# Side-chain substitutions in a minibinder for a TIGR03086 family protein

Target, a TIGR03086 family protein from Actinomycetes: MRAVAQTEDVIASVDEEQLDEPTPCAEFDVRTLLGHLVSVIRRVDVVGSGGSAFDVPPVAADVTDDAWLTAFQRARAAMEETWSDEAVLDQVLVLPFGEMPGRAALDGYSMEFTAHGWDLAKAVGAVDRLDPQLAEAVLPKAHRMLAAEGREQLPFDPVVEVPAGAGPYDQLVGWMGRQP

Starting minibinder: MLTFKERVKKELEELRKKPDDPSEKDIKAAERLAEQYQYLSFAGQSIKLEIEAFKFLQFLKKKEKK

Predicted starting complex, target first:
């Protein structure tokens, strides 16, 4: 919810001239990251509708360079309608994050949108659009999902230390193994 | 010991060696692999492996229906 709204705001700030710029994620340029974000929100809608996340491509290929915001907004509206049904929130879903009620699944997706929202904002110079309270809310969830050590068999890199007094986004992305 | 990324890449390579007549078991294996790839994109580590696994899964599903 908040993470998706913030992601939309960051997408609105992207210029077409920036689409080939790198992001903090080595395999993602801005265009690829935008396609991934549209794909993730579409997957959330599909899963909430009882469909298979495996039918949604990981990067949306159907969006023209001038239509990223419109595509995200359309998918967000569909997702919000699907997930407004209380039955979806209480149903135990089989997700890439594990089996959990829909309410708990939103915590995992919130983390993903918050992290990728930062990736995009960093790439396009929009970090000032990010709400520090969102990262503050997500950080304890990230601590619960990712142990401080023992990540050798996990996809996340080791914790990146941040300076004393670092803001909550630096703390969050450093915890997730990204370089702030 | 293989890292997470190395292990899932190896699993994809082994699955691609299977016969052109995919079973339901092969499709379920490809689905389990695709689940693990979403962690790589979430972690910012890879999107290329997720794309490859998705394409392979769609290929297997198309072959099953024929």
């Amino acid at each position: 919810m908040r993470a998706v709204a913030q992601t939309e705001d960051v997408i609105a700030s992207v210029d077409e001239e920036q689409l080939d710029e790198p992001t903090p994620c080595a395999e993602f340029d801005v265009r690829t990251l935008l396609g991934h974000l549209v794909s993730v929100i579409r997957r959330v809608d599909v899963v909430g509708s009882g469909g298979s996340a495996f039918d949604v491509p990981p990067v949306a290929a159907d969006v023209t360079d001038d239509a990223w915001l419109t595509a995200f907004q359309r998918a967000r509206a569909a997702m919000e309608e699907t997930w407004s049904d209380e039955a979806v929130l209480d149903q135990v879903l089989v997700l890439p994050f594990g089996e959990m009620p829909g309410r708990a699944a939103l915590d995992g997706y919130s983390m993903e949108f918050t992290a990728h929202g930062w990736d995009l904002a960093k790439a396009v110079g929009a970090v000032d659009r990010l709400d520090p309270q969102l990262a503050e809310a997500v950080l304890p969830k990230a601590h619960r999902m990712l142990a401080a050590e023992g990540r050798e068999q996990l996809p996340f890199d080791p914790v990146v230390e941040v300076p004393a007094g670092a803001g909550p986004y630096d703390q969050l992305v450093g915890w997730m193994g990204r370089q702030p | 010991m293989l890292t997470f990324k190395e292990r899932v890449k190896k699993e994809l390579e082994e699955l691609r060696k299977k016969p052109d007549d995919p079973s339901e078991k092969d499709i379920k294996a490809a689905e389990r692999l695709a689940e693990q790839y979403q962690y790589l994109s979430f972690a910012g580590q890879s999107i290329k492996l997720e794309i490859e696994a998705f394409k392979f899964l769609q290929f297997l599903k198309k072959k099953e229906k024929k």

All structures and binding effects described here are predicted by computation, not measured in a laboratory.

## The binder's N-terminus, third helix and connecting loop

Q: Does Met1→Gln + Phe54→Tyr in the binder sacrifice binding strength?

A: Yes, predicted strength falls below that of the starting design, which remains the baseline. The binder's Met1 has no steady target contact, while its Phe54 lies against the target's Asp55, Val56, Pro57 and Pro58. The candidate has no reliable modelled position on the target, and neither substitution can be blamed separately.

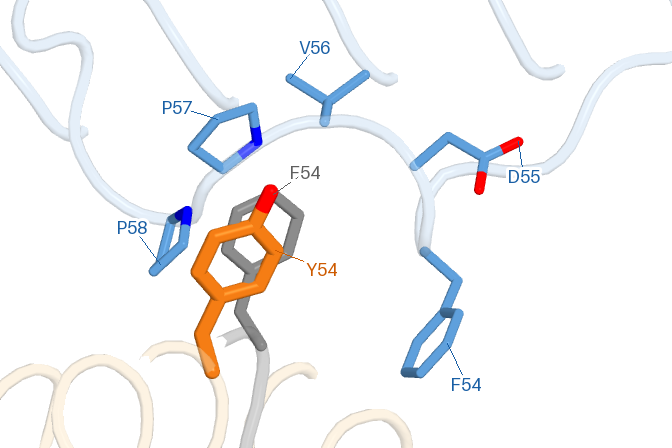
The binder's Phe54→Tyr beside target residues Phe54 to Pro58, with the old side chain gray, the new one orange and the target's residues blue. These views use one predicted model apiece and draw its polar contacts as dashes; the text counts only contacts that most of the models share.

Q: Is binding lost with Ile47→Leu?

A: No, it is predicted to be preserved, and the baseline stays. In the loop before the binder's third helix, Ile47 touches the target's Glu27, Phe28, His36 and Val59. Leucine keeps all but Glu27. Backbone hydrogen bonds from binder positions 47 and 48 to that glutamate disappear, as does the bond from the binder's Tyr39 to the target's Pro96 backbone. The retained packing, with a new hydrogen bond from the binder's Gln45 to the target's Pro155 backbone, may compensate.

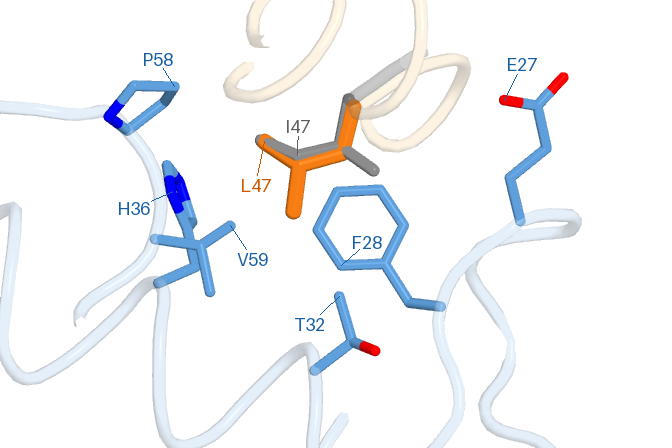
The binder's Ile47→Leu among the target's Glu27, Phe28, His36 and Val59.

Q: Does binding survive Met1→Tyr intact?

A: No, it weakens in the prediction, so the candidate is dropped. The binder's Met1 has no steady contact to lose, and the tyrosine version cannot be placed with confidence, so the contacts leave this unexplained. It does show that changing the first residue alone can be costly.

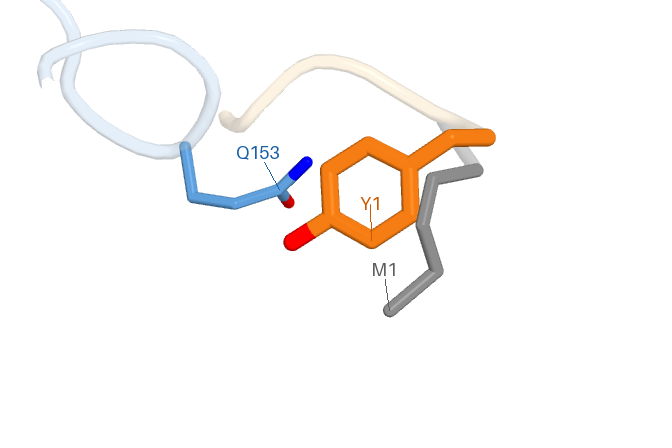
The binder's Met1→Tyr, laid onto the earlier design's pose, near the target's Gln153.

## The end of the binder's second helix

Q: In your opinion, does Ala43→Tyr push the binder's affinity up or down?

A: Down, by the prediction, and the baseline holds. The binder's Ala43 ends the second helix, with its methyl group against the target's Pro155 and Phe156. No dependable binding arrangement emerges with tyrosine, perhaps because there is too little room for a ring.

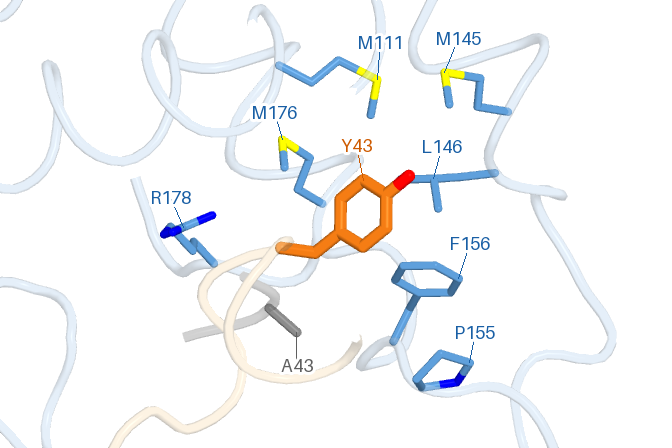
The binder's Ala43→Tyr near the target's Met145, Pro155, Phe156 and Met176.

Q: Does Tyr39→Phe + Phe42→Leu + Ala43→Ile do anything to binding at all?

A: Yes, it weakens predicted binding and is set aside. In the baseline, the binder's Tyr39 hydrogen-bonds to the target's Pro96 backbone and touches Pro96, Phe97 and Pro155. The binder's Phe42 nestles among the target's Phe97, Met111, Glu112, Phe156 and Met176. This candidate removes a hydroxyl, shrinks position 42 and enlarges position 43 all at once. Its placement is uncertain, and crowding at 43 is only one possible cause.

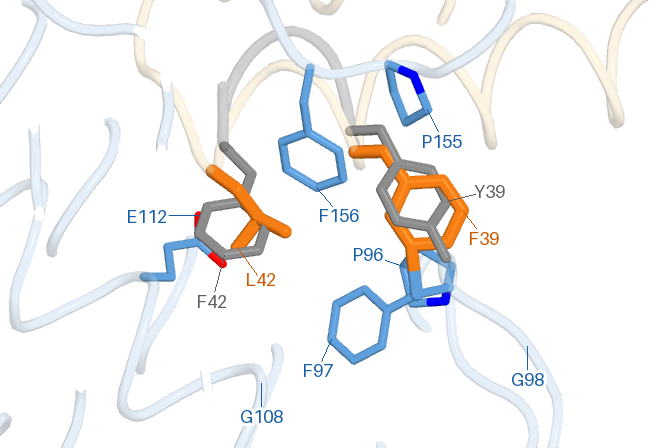
The binder's Phe42→Leu + Tyr39→Phe near the target's Pro96, Phe97, Glu112, Pro155 and Phe156.

Q: Tell me whether Phe42→Ile affects how the binder binds the target.

A: It seems to: predicted binding weakens sharply, and the baseline is kept. The binder's Phe42 reaches into a largely hydrophobic pocket while its backbone hydrogen-bonds to the target's Arg178. No trustworthy model of the complex results with isoleucine. It is shorter and branches close to the backbone, so it may lack the reach or shape this pocket needs.

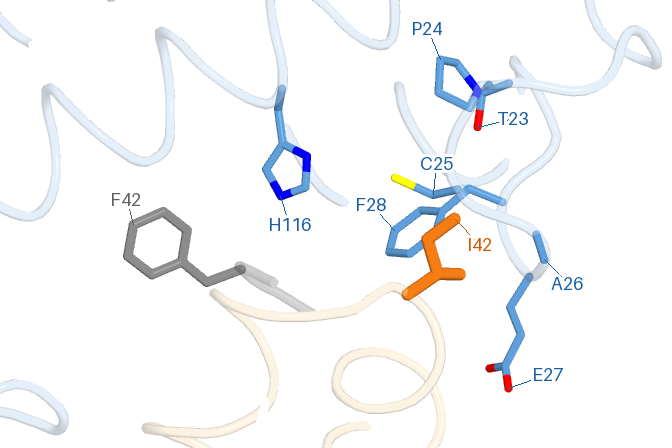
The binder's Phe42→Ile, laid onto the earlier design's pose, with the target's Thr23 to Phe28 and His116 drawn.

## Around the target's Phe54 and Glu27

Q: Does Ala34→Leu sacrifice binding strength?

A: No, predicted strength improves, and this candidate becomes the baseline. Position 34, on the binder's second helix, rests against the target's Phe54 both before and after. Leucine probably covers more of that aromatic ring than a methyl group can. The binder's Met1 also gains a contact with the target's Gln153, which may contribute.

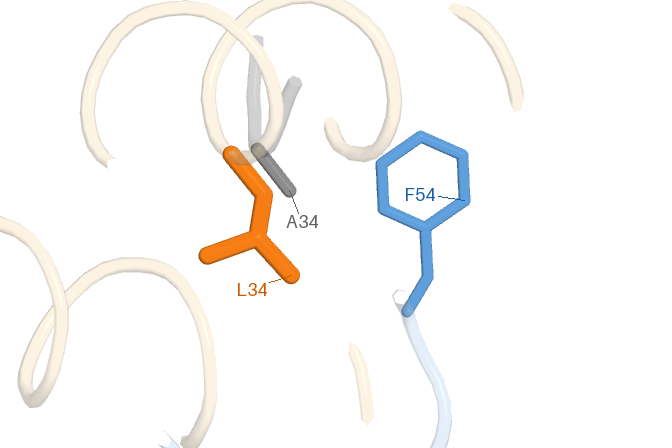
The binder's Ala34→Leu beside the target's Phe54.

Q: Is binding lost with Ile47→Tyr?

A: No, predicted binding is about the same, so the Leu34 baseline stays. Tyrosine keeps the contacts with the target's Glu27, Phe28 and Val59, trades His36 for Thr32, and adds a hydrogen bond to the Glu27 backbone. Meanwhile the binder's Lys5 loses its salt bridge to that glutamate. Since isoleucine, leucine and tyrosine fare alike, this site seems to accept varied bulky side chains.

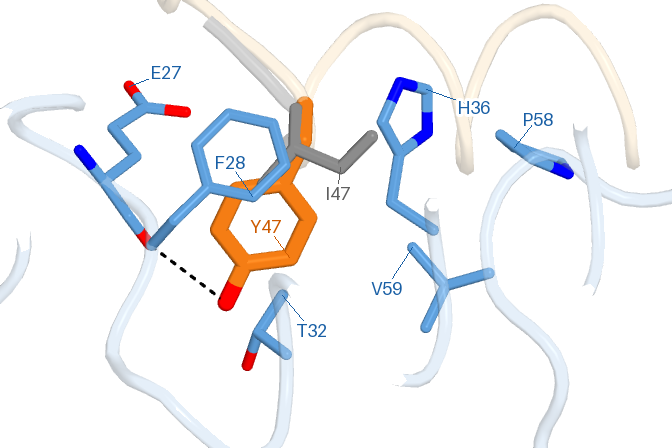
The binder's Ile47→Tyr among the target's Glu27, Phe28, Thr32, His36 and Val59.

Q: Does binding survive Ala43→Glu + Ser46→His intact?

A: No, it is predicted to weaken greatly, and neither substitution is kept. Glutamate puts a larger, charged group where the binder's Ala43 meets the target's nonpolar Pro155 and Phe156. Histidine replaces the binder's Ser46, a loop residue hydrogen-bonded to the target's Glu27. Either could disturb the fit, and the model is too uncertain to show new contacts.

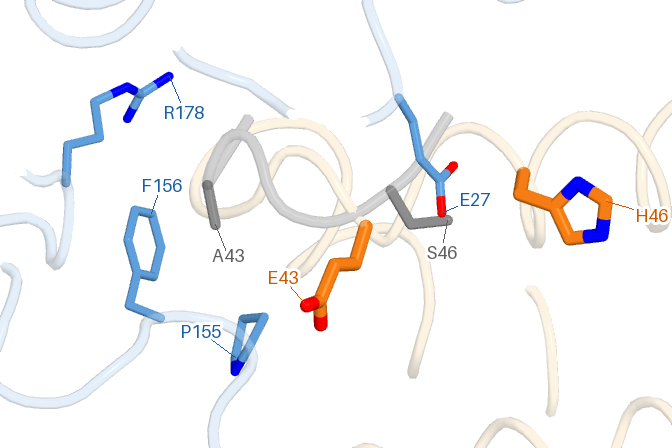
The binder's Ala43→Glu + Ser46→His, laid onto the earlier design's pose, near the target's Glu27, Pro155, Phe156 and Arg178.

## Along the target's Gln153–Phe156 loop and Phe54

Q: I'd welcome your opinion: does Phe4→Trp + Leu57→Arg push affinity up or down?

A: Down, and by a large predicted margin, leaving the baseline unchanged. Phe4, on the binder's first helix, lies along the target's Gln153, Leu154 and Pro155. Leu57, on its third helix, only grazes the target's Phe54. With no credible placement for the candidate, the larger ring and the added charge both remain suspects.

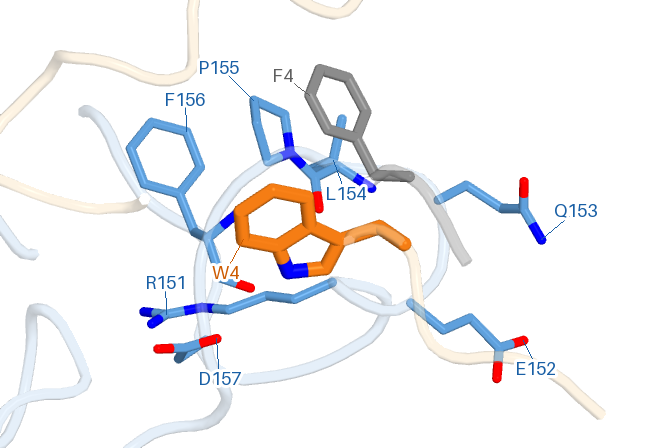
The binder's Phe4→Trp beside the target's loop from Arg151 to Asp157.

Q: Does Ala43→Val + Gly44→Tyr do anything to binding at all?

A: Yes, it severely weakens predicted binding and is discarded. The binder's Gly44 begins the loop after the second helix and lightly brushes the target's Cys25, Phe28 and Arg178. Glycine allows backbone turns that other residues resist, so tyrosine might distort the loop, while valine might crowd the target's Pro155 and Phe156. The complex is not reliably modelled, and the two effects cannot be separated.

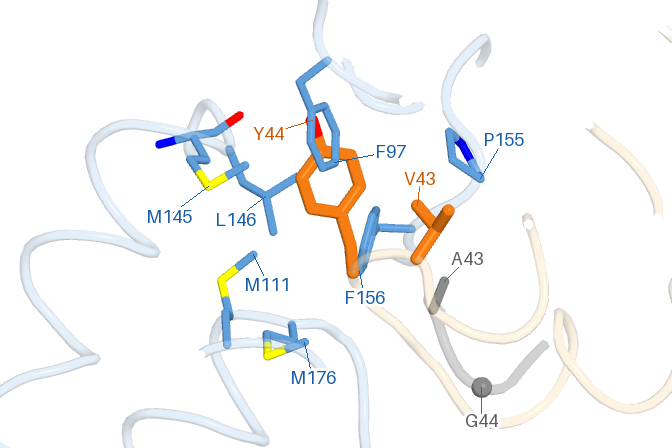
The binder's Ala43→Val + Gly44→Tyr, laid onto the earlier design's pose, near the target's Phe97, Met111, Pro155 and Phe156.

Q: Tell me whether Leu57→Ala affects how the binder binds the target.

A: It seems to: computed binding is far weaker, and the baseline stands. The binder's Leu57 makes only glancing contact with the target's Phe54, too little to explain why the alanine version finds no dependable placement. Leucine may help hold the binder's own helices together, which would also fit the result with arginine here.

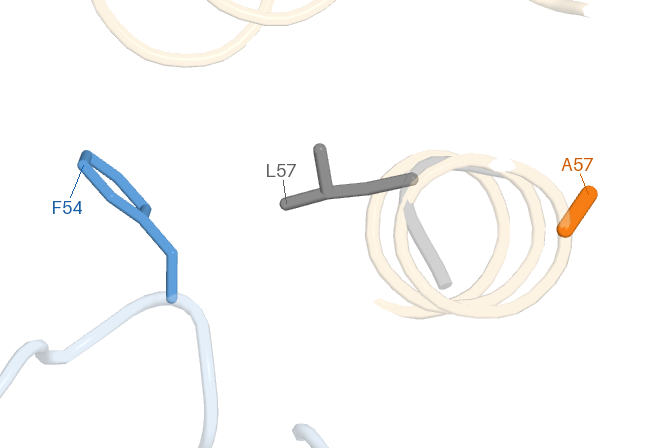
The binder's Leu57→Ala, laid onto the earlier design's pose, near the target's Phe54.

## Around the target's Arg43, Phe97 and Phe54–Pro58 stretch

Q: Does Gln38→Met + Tyr39→Leu sacrifice binding strength?

A: No, strength is predicted to improve, and both substitutions join Leu34 in the baseline. On the binder's second helix, Gln38 touches the target's Arg43, whereas methionine also reaches Ala53, Phe54 and Pro96. Leucine at 39 keeps the target's Phe97 and Pro155, giving up the Pro96 contact and a hydrogen bond that Tyr39 has by this stage formed with the Phe97 backbone. Broader nonpolar packing plausibly outweighs that loss, though the credit belongs to the pair.

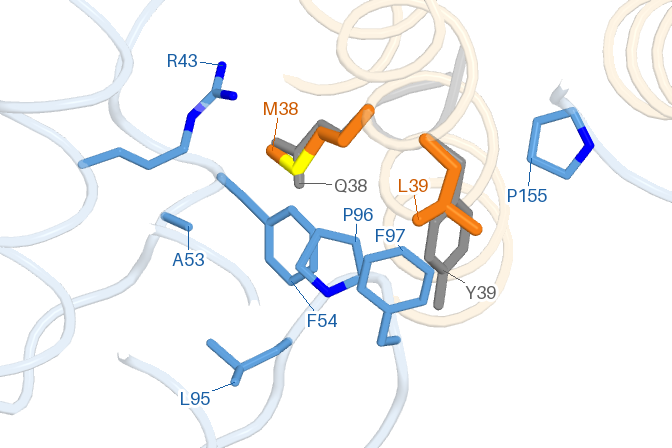
The binder's Gln38→Met + Tyr39→Leu among the target's Arg43, Ala53, Phe54, Pro96, Phe97 and Pro155.

Q: Is binding lost with Glu50→Leu?

A: No, it is essentially preserved in the prediction, and the baseline keeps Glu50. This residue on the binder's third helix forms a salt bridge with the target's Arg43 and touches Pro58. Leucine retains only Pro58, and the binder's Met38 slips away from the target's Ala53 and Phe54. The salt bridge appears dispensable, perhaps because nonpolar contact with the proline makes up for it.

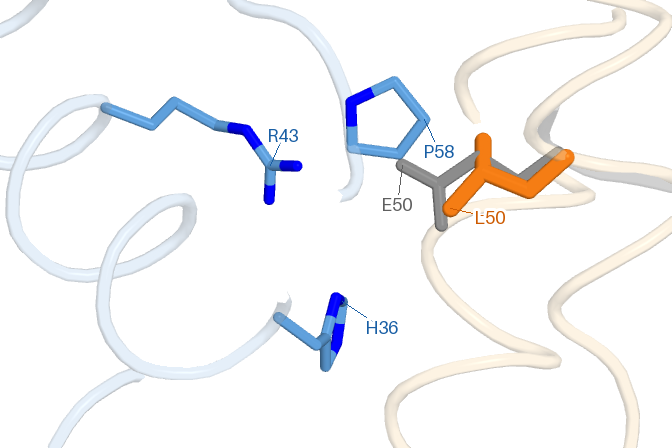
The binder's Glu50→Leu near the target's His36, Arg43 and Pro58.

Q: Does binding survive Phe42→Met + Phe54→Tyr intact?

A: Yes, predicted binding is about level, so the baseline is unchanged. Methionine at binder position 42 keeps the target's Phe97, Glu112 and Phe156 but loses Met111 and Met176. The backbone hydrogen bond to the target's Arg178 now comes from the binder's Ala43. The binder's Tyr54 touches the same target residues as the phenylalanine it replaces. A long, flexible side chain may suit the pocket at 42 better than a branched one, although Tyr54 could be masking a cost.

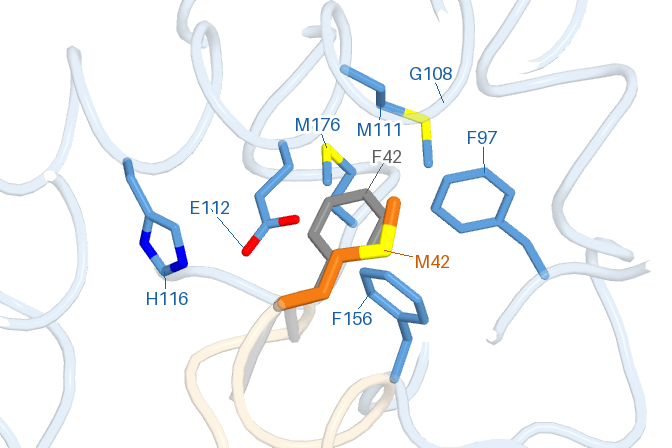
The binder's Phe42→Met among the target's Phe97, Met111, Glu112, Phe156 and Met176.

Q: In your opinion, does Glu35→Ala + Phe54→Tyr + Gln58→Met push affinity up or down?

A: Up, according to the prediction, and all three enter the baseline. The binder's Ala35 keeps the glutamate's contact with the target's Phe54 and adds Pro96. The binder's Tyr54 stays on the target's Val56, Pro57 and Pro58 but leaves Asp55. The binder's Met58 gives up glutamine's hydrogen bond to the target's Phe54 backbone and only skims that residue.

Elsewhere, the binder's Thr3 gains the target's Glu152, Met38 trades the target's Arg43 and Ala53 for Phe97, and Phe42 loses the target's Met176. Removing a charge beside the target's Phe54 may help, but no single substitution can be credited.

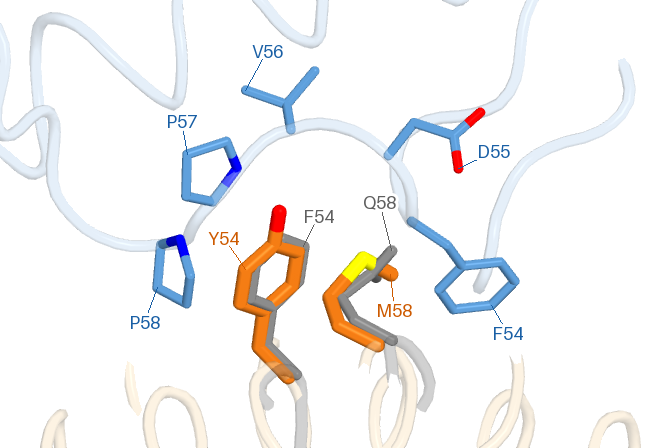
The binder's Phe54→Tyr + Gln58→Met beside target residues Phe54 to Pro58.

## The whole interface

The last candidate is the best overall, with a confidently modelled interface and far better predicted binding than the starting design. It carries Ala34→Leu + Glu35→Ala + Gln38→Met + Tyr39→Leu + Phe54→Tyr + Gln58→Met.

Final minibinder: MLTFKERVKKELEELRKKPDDPSEKDIKAAERLLAQYMLLSFAGQSIKLEIEAYKFLMFLKKKEKK

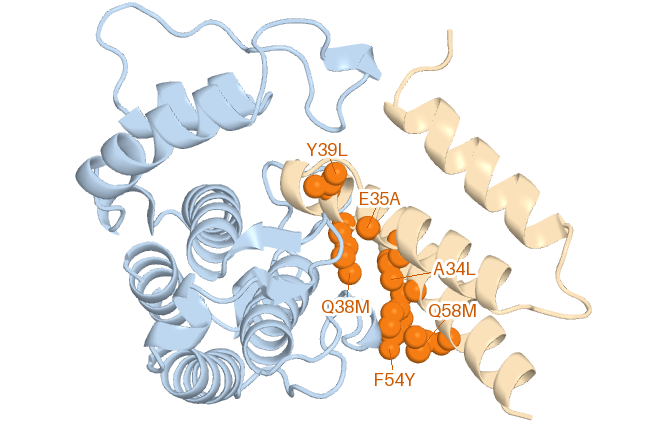
The whole final complex, with the target pale blue, the binder pale orange and the side chains that differ from the start as orange spheres.

The predictions favor nonpolar cover for the target's Phe54, Pro96 and Phe97, supplied by the binder's Leu34, Ala35, Met38 and Leu39. Only Leu34 shows its benefit in isolation. They also favor a long hydrophobic side chain at binder position 42, phenylalanine or possibly methionine, and a small one at 43 against the target's Pro155 and Phe156.

Around this center, the modelled interface uses the binder's Phe4 along the target's Gln153–Pro155, an aromatic ring at binder position 54 over the target's Val56–Pro58, and the binder's Ser46–Lys48 hydrogen-bonded to the target's Glu27. Binder position 47 accepts isoleucine, leucine or tyrosine, and position 50 glutamate or leucine.

The predictions argue against isoleucine at binder position 42 and against enlarging Ala43, since every candidate that does so fares worse. They also favor keeping the binder's Met1 and Leu57 despite their sparse target contacts. Its Phe4, Gly44 and Ser46 are safest left alone, though each is changed only in combination.